# Reshaping a minibinder for a ubiquitin-conjugating enzyme

A phenylalanine sits on a helix of the target, ubiquitin-conjugating enzyme E2-17 kDa isoform X3, beside a methionine and among charged side chains. A 69-residue minibinder lays two helices across this site. No binder here has been made or tested, so all structures and binding effects are computed.

Target sequence: MSTPARRRLMRDFKRLQEDPPTGVSGAPTDNNIMIWNAVIFGPHDTPFEDGTFKLTIEFTEEYPNKPPTVRFVSKMFHPNVYADGGICLDILQNRWSPTYDVSAILTSIQHLIYRSSITSLIIIIP

Starting binder: EEEEEDDEELIEELREMKRRLRRMYRRAARALARASGGSAEGAAIASEAEAIRRQIIIIENFLEELQEQ

Computed backbone of the complex, before any changes:
Amino acid sequence: MSTPARRRLMRDFKRLQEDPPTGVSGAPTDNNIMIWNAVIFGPHDTPFEDGTFKLTIEFTEEYPNKPPTVRFVSKMFHPNVYADGGICLDILQNRWSPTYDVSAILTSIQHLIYRSSITSLIIIIP
Amino acid sequence: EEEEEDDEELIEELREMKRRLRRMYRRAARALARASGGSAEGAAIASEAEAIRRQIIIIENFLEELQEQ
Repeated sequence: MSTPARRRLMRDFKRLQEDPPTGVSGAPTDNNIMIWNAVIFGPHDTPFEDGTFKLTIEFTEEYPNKPPTVRFVSKMFHPNVYADGGICLDILQNRWSPTYDVSAILTSIQHLIYRSSITSLIIIIP
Repeated sequence: EEEEEDDEELIEELREMKRRLRRMYRRAARALARASGGSAEGAAIASEAEAIRRQIIIIENFLEELQEQ
């Protein structure tokens, strides 16, 4: 049965495939539109450009009014990533907006990784 | 009325996307047939083709779900 969240997620999927941000990839799992697998690739022109960061995104029927739950599957040593893979990022919590789509979510996480990560270049912005 | 019109538009958009993906898949399959066996180029083409096939399956499953509901 199609729901507003499921229809929005298929629109997000279409936009992501037709206009992908550099260095991210994501799609629903084969049998559940509400659960996605995604990959963030290492930054261009860095020693880590061959690295990959796998994550899962779990949506509820309240999407896009509420943010999804995002967890890294890849092991991470990073100040903003909890031991269980959870991510400390404001747009996934109190700064969420229904106008953000999956592309925006992945791009925001990508920028977080670029700042500090075991396998990513640390970008220090004073 | 608005919800039904939204579904019809989404269905047509996804059908168009599926048609584009099928064309891309055929191009990848032909390129793979010409690639040197066991080459890095051939492996990359095969990986791309598999990703395209998965995207087609995702679209087909969703379209089927809409029609079954």

Each design alters the reference, meaning the best binder so far. Changes always name binder residues.

## Design 1

Binder E3 and E65 form salt bridges with target R7 and R6, respectively, while binder F62 rests against target R6, R7, M10 and I33. Consider E3R/F62N/E65I. Does it raise, lower or preserve binding?

Prediction: It lowers binding sharply, leaving no reliable bound structure. Losing an aromatic ring and two complementary charges together probably costs too much.

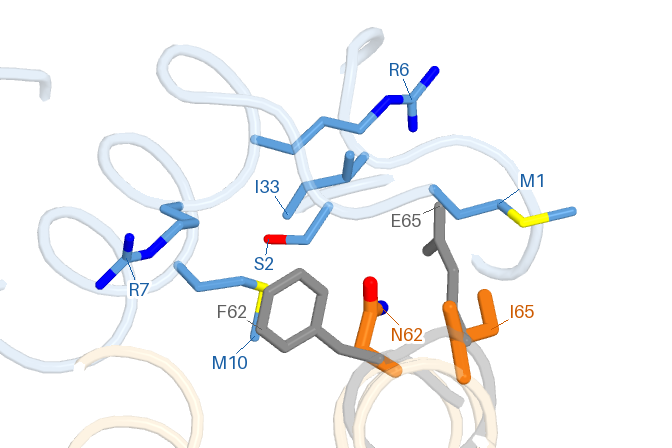
F62N and E65I near target R6, R7, M10 and I33, with old side chains gray, new ones orange and target residues blue. Throughout, dashed lines are the polar contacts of just the one model drawn; a bond that most other predictions lack is treated as absent in the text.

## Design 2

Binder M17, on helix 1, lies against target F13, K14 and Q17, and binder F62, on helix 2, covers target M10 and I33. Is M17R/F62Y affinity-enhancing, affinity-reducing or affinity-neutral?

Prediction: Affinity-reducing. The binder's placement becomes uncertain. Both changes bring polar groups to largely nonpolar contacts, so either could be responsible.

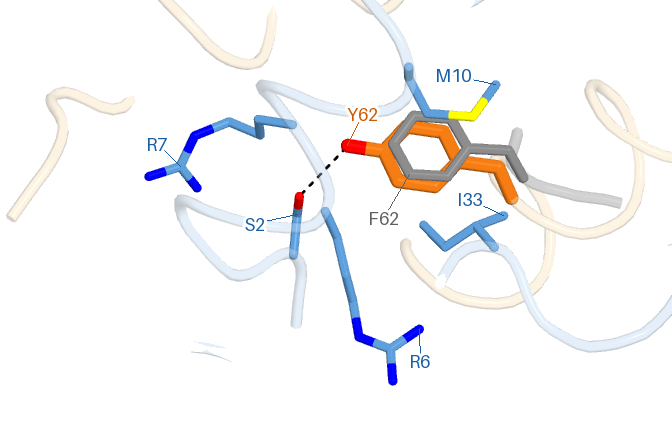
F62Y beside target R6, R7, M10 and I33.

## Design 3

Binder D7 and R20 pair with the opposite charges of target R7 and E18, and the binder's terminal Q69 touches target M1. Is the binder worse than the reference after D7N/R20L/Q69S?

Prediction: Yes, it binds worse, with no dependable docking. The starting interface may rely on those salt bridges.

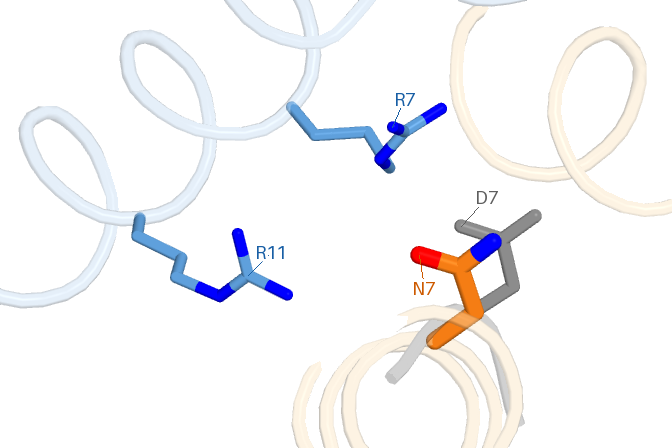
D7N near target R7 and R11.

## Design 4

On binder helix 2, A40 makes no lasting contact, and N61 hydrogen-bonds to the backbone of target D30. Does A40R/N61M raise, lower or preserve binding?

Prediction: It raises binding greatly and becomes the reference. Binder R40 stays off the target, while M61 lies along target D30 and N31. Binder F62 gains target F13 and P28, and binder L10 gains target M10, though some contacts vanish, including binder R54's salt bridge to target D30. Methionine may encourage a snugger hydrophobic fit, but its effect is not separated from that of A40R.

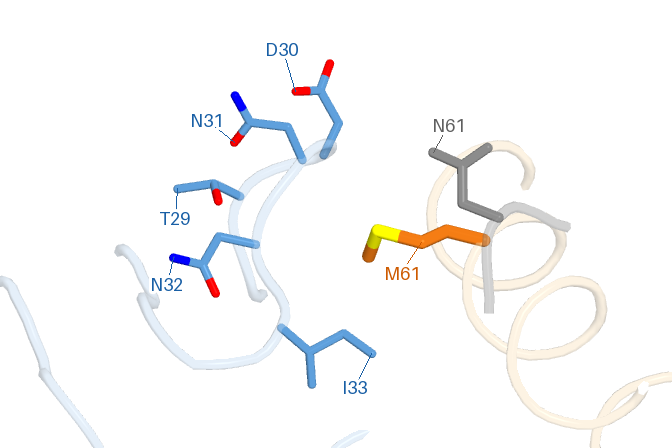
N61M beside target D30, N31 and I33.

## Design 5

Binder M61 touches target D30 and N31, and binder F62 sits among target M10, F13, P28 and I33. Binder E65 has a hydrogen bond to target S2 and a salt bridge to target R6. Is M61L/F62L/E65F affinity-enhancing, affinity-reducing or affinity-neutral?

Prediction: Strongly affinity-reducing, with no trustworthy complex. Phenylalanine cannot replace glutamate's polar bonds, and the leucines may fit less well.

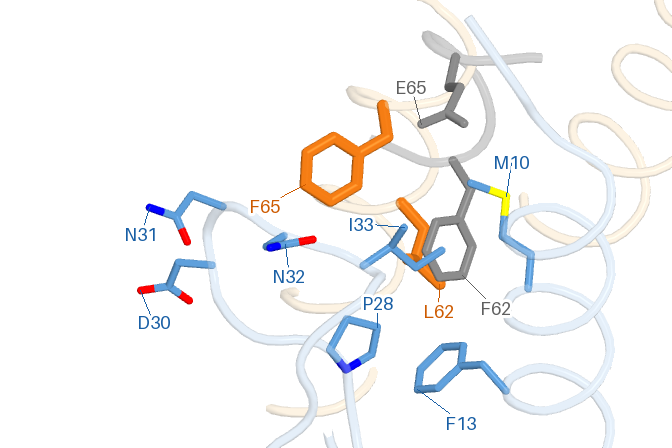
E65F and F62L near target M10, F13, P28 and I33.

## Design 6

Binder L10, on helix 1, presses against target M10 and R11, and binder M61 meets the target loop at D30 and N31. Is the binder worse after L10S/M61L?

Prediction: Yes, it binds far worse, and its position is unresolved. Small, polar serine probably gives up leucine's hydrophobic contact, although M61L may also contribute.

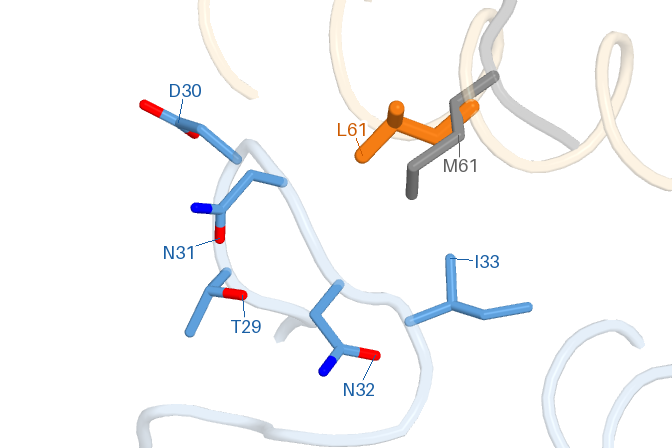
M61L beside target D30, N31 and I33.

## Design 7

Binder L10 contacts target M10 and R11, while binder L66, late in helix 2, contacts target R7 and M10. Consider L10A/L66R. Does binding rise, fall or hold?

Prediction: It falls steeply, and no clear binding mode emerges. Alanine likely leaves a gap, and arginine brings positive charge toward target R7.

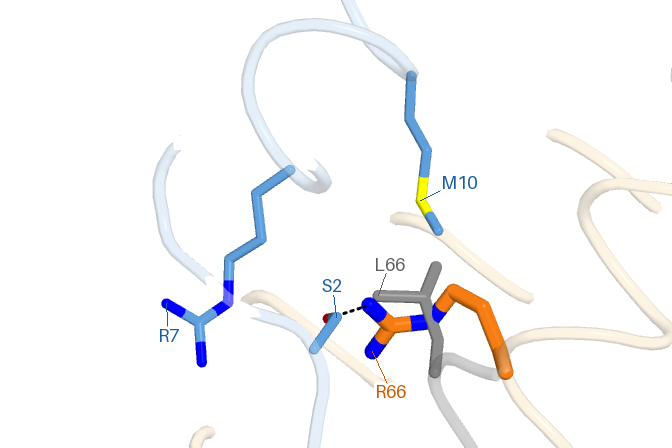
L66R near target S2, R7 and M10.

## Design 8

Binder E3 now only grazes target P4 and R7, while binder Q55, on helix 2, leans on target F13 and Q17. Is E3K/Q55A affinity-enhancing, affinity-reducing or affinity-neutral?

Prediction: Affinity-enhancing, and both changes carry forward. Binder K3 sits near the like charge of target R7, and binder A55 only brushes target F13 and Q17, so the local contacts do not explain the gain. It may arise elsewhere, as binder E13 gains a salt bridge to target R11 and binder M17 reaches target E18.

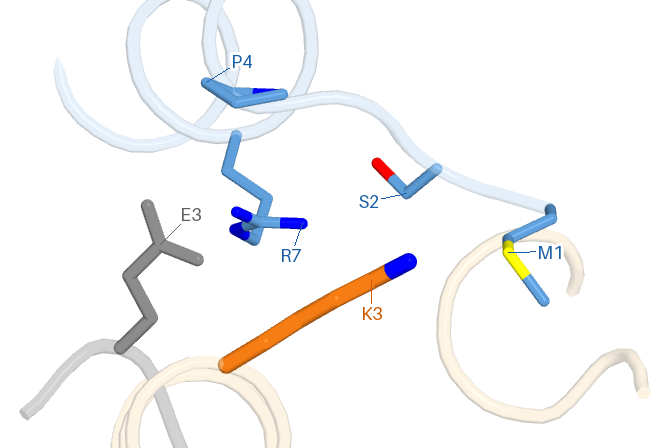
E3K near target P4 and R7.

## Design 9

Binder M17 lies against target K14, Q17 and E18, while binder S47 and Q69 have no persistent target partners. Is the binder worse after M17L/S47R/Q69S?

Prediction: No, it binds better and becomes the reference. Binder L17 keeps target K14 and Q17, binder R47 and S69 stay clear, and binder D6 loses a salt bridge to target R11. Leucine may offer similar packing with less flexibility to lose, but no single change can be credited.

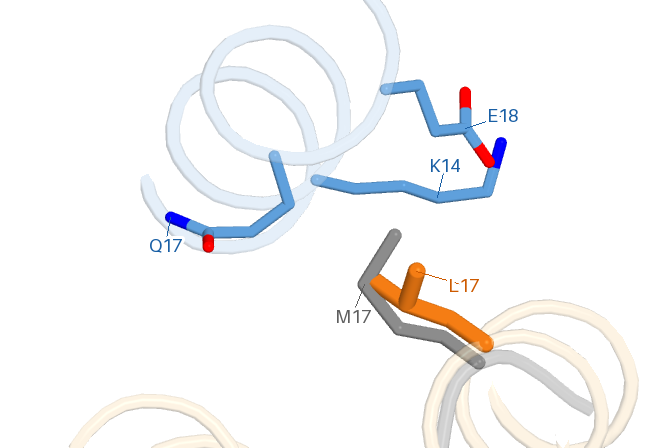
M17L beside target K14, Q17 and E18.

## Design 10

Binder D6 grazes target R11, binder M24 has no stable contact, and binder I58 rests on target F13 and P28. Does D6E/M24R/I58V raise, lower or preserve binding?

Prediction: It roughly preserves binding, and the reference stays. Binder V58 keeps both partners, suggesting that a smaller branched side chain suffices. Binder E6 and R24 only skim target R11 and Q17, respectively.

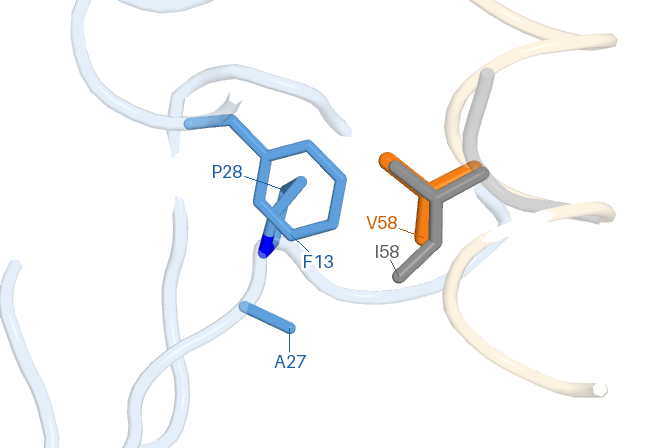
I58V beside target F13, A27 and P28.

## Design 11

Binder D6 lightly touches target R11, and E68, in the binder's tail, brushes target M1. Is D6N/E68D affinity-enhancing, affinity-reducing or affinity-neutral?

Prediction: About affinity-neutral, so neither change is kept. Both contacts remain marginal and probably contribute little.

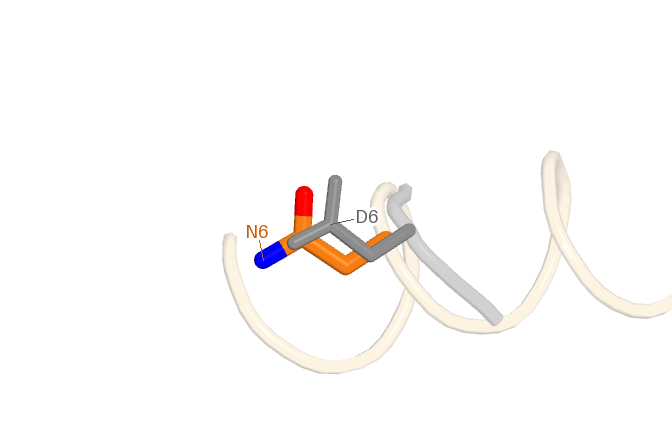
D6N, with no target residue near enough to draw.

## Design 12

Binder D7 and R20 still form salt bridges with target R7 and E18, while binder M24 lacks a steady partner. Is the binder worse after D7N/R20L/M24R?

Prediction: No, it binds about the same, and the reference stands. Both bridges disappear, as does the one from binder E13 to target K14, but binder R24 hydrogen-bonds to the backbone of target Q17. That bond, or the remodelled interface, may explain the contrast with design 3.

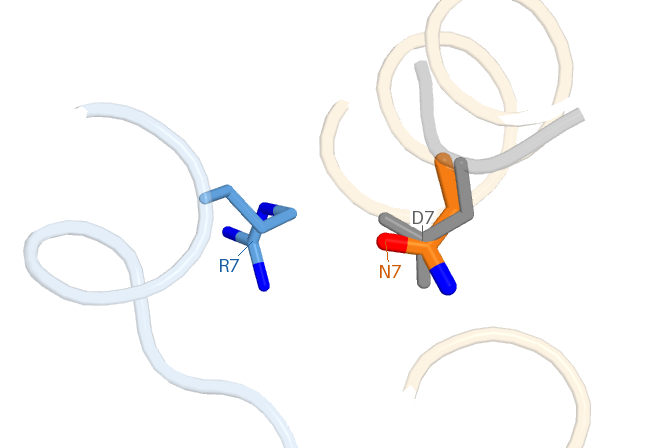
D7N beside target R7.

## Design 13

Binder F62 nestles among target M10, F13, P28 and I33, and binder E68 just reaches target M1. Consider F62M/E68A. Does binding rise, fall or hold?

Prediction: It roughly holds, leaving the reference unchanged. Binder M62 keeps target M10, F13 and I33, binder A68 makes no lasting contact, and binder E13 loses its bridge to target K14. A long hydrophobic side chain can apparently stand in for the ring.

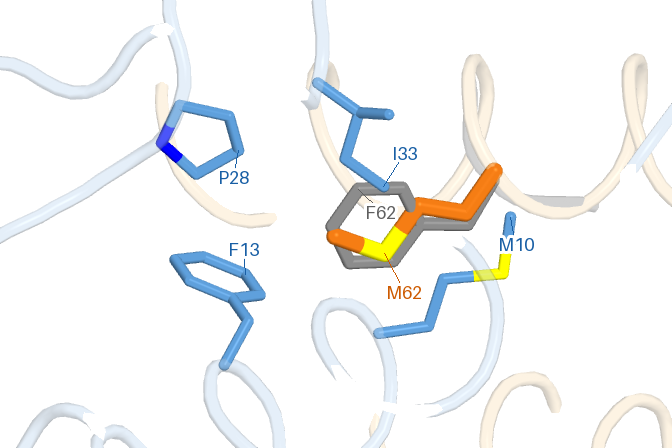
F62M among target M10, F13, P28 and I33.

## Design 14

Binder L10 sits against target R7, M10 and R11, binder I59 touches target F13, and binder E68 grazes target M1. Is L10R/I59L/E68R affinity-enhancing, affinity-reducing or affinity-neutral?

Prediction: Strongly affinity-reducing, with no reliable placement. An arginine between two target arginines is the likeliest cause. Every design replacing binder L10 fares much worse, though each carries other changes.

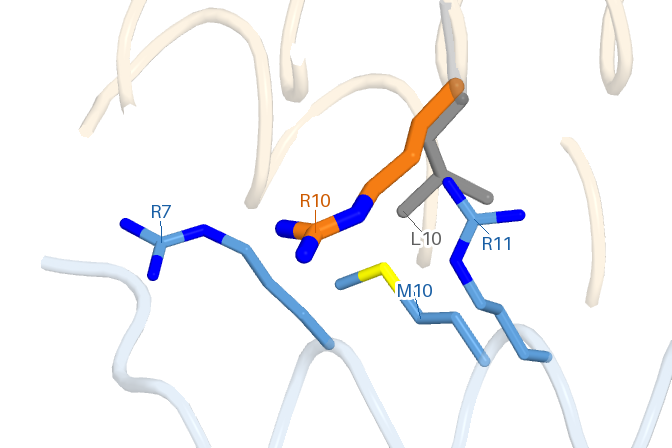
L10R, overlaid on the reference's pose, near target R7, M10 and R11.

## Design 15

Binder K3 rests against target R7, binder E13 forms salt bridges with target R11 and K14, and binder L66 covers target R7 and M10. Is the binder worse after K3E/E13Y/L66D?

Prediction: Yes, it binds far worse, and the bound arrangement is uncertain. Tyrosine forfeits the salt bridges and aspartate puts charge against a methionine, either of which could explain the drop.

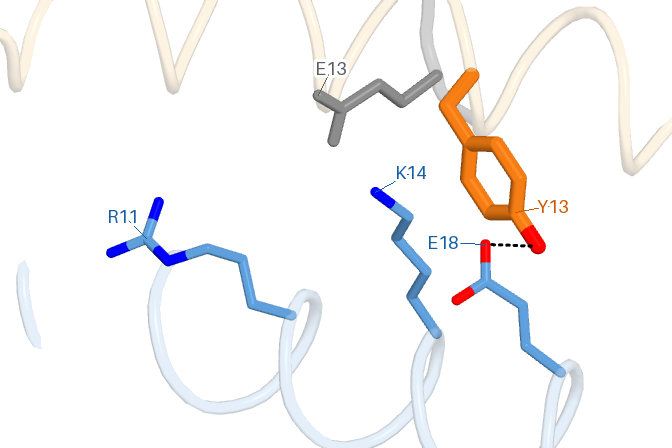
E13Y near target R11, K14 and E18.

## Design 16

Binder A55 contacts target F13, while binder E65 bonds to target S2 and R6 and lies against target M10. Does A55S/E65W raise, lower or preserve binding?

Prediction: It lowers binding sharply. Binder W65 meets target M10 and I33, and binder S55 and D7 gain hydrogen bonds to target Q17 and S2, respectively. These apparently cannot offset the lost polar bonds of binder E65 and the broken bridge from binder E13 to target K14.

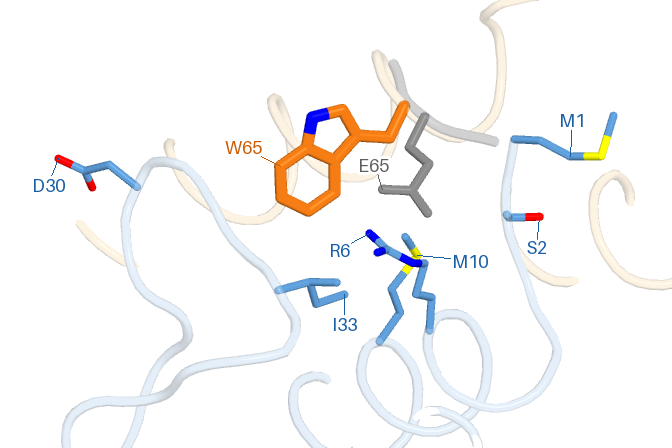
E65W near target S2, R6, M10 and I33.

## What this target wants

The best binder overall is design 9, which carries E3K/M17L/A40R/S47R/Q55A/N61M/Q69S and is predicted to bind far better than the start.

Final binder: EEKEEDDEELIEELRELKRRLRRMYRRAARALARASGGSREGAAIAREAEAIRRAIIIIEMFLEELQES

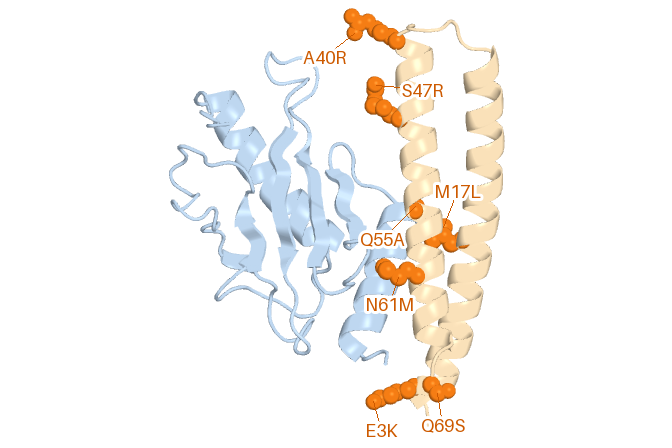
The final complex, with the target pale blue, the binder pale orange and side chains that differ from the start as orange spheres.

The predictions favor a hydrophobic core over target M10, F13, P28 and I33. On the binder, that means leucines at 10 and 66, phenylalanine or methionine at 62, and isoleucine or valine at 58. Binder L17, A55 and M61 also belong to the favored interface, though each arrives alongside other changes.

Around the core, the predictions favor binder glutamates at 65, facing target S2 and R6, and at 13, facing target R11 and K14. Binder positions 6, 24 and 68 look tolerant, while the value of the salt bridges at 7 and 20 seems to depend on context. Judging from combined changes, the things to avoid on the binder are small or charged residues at 10, charge at 66, polar groups at 62, and hydrophobic replacements at 65.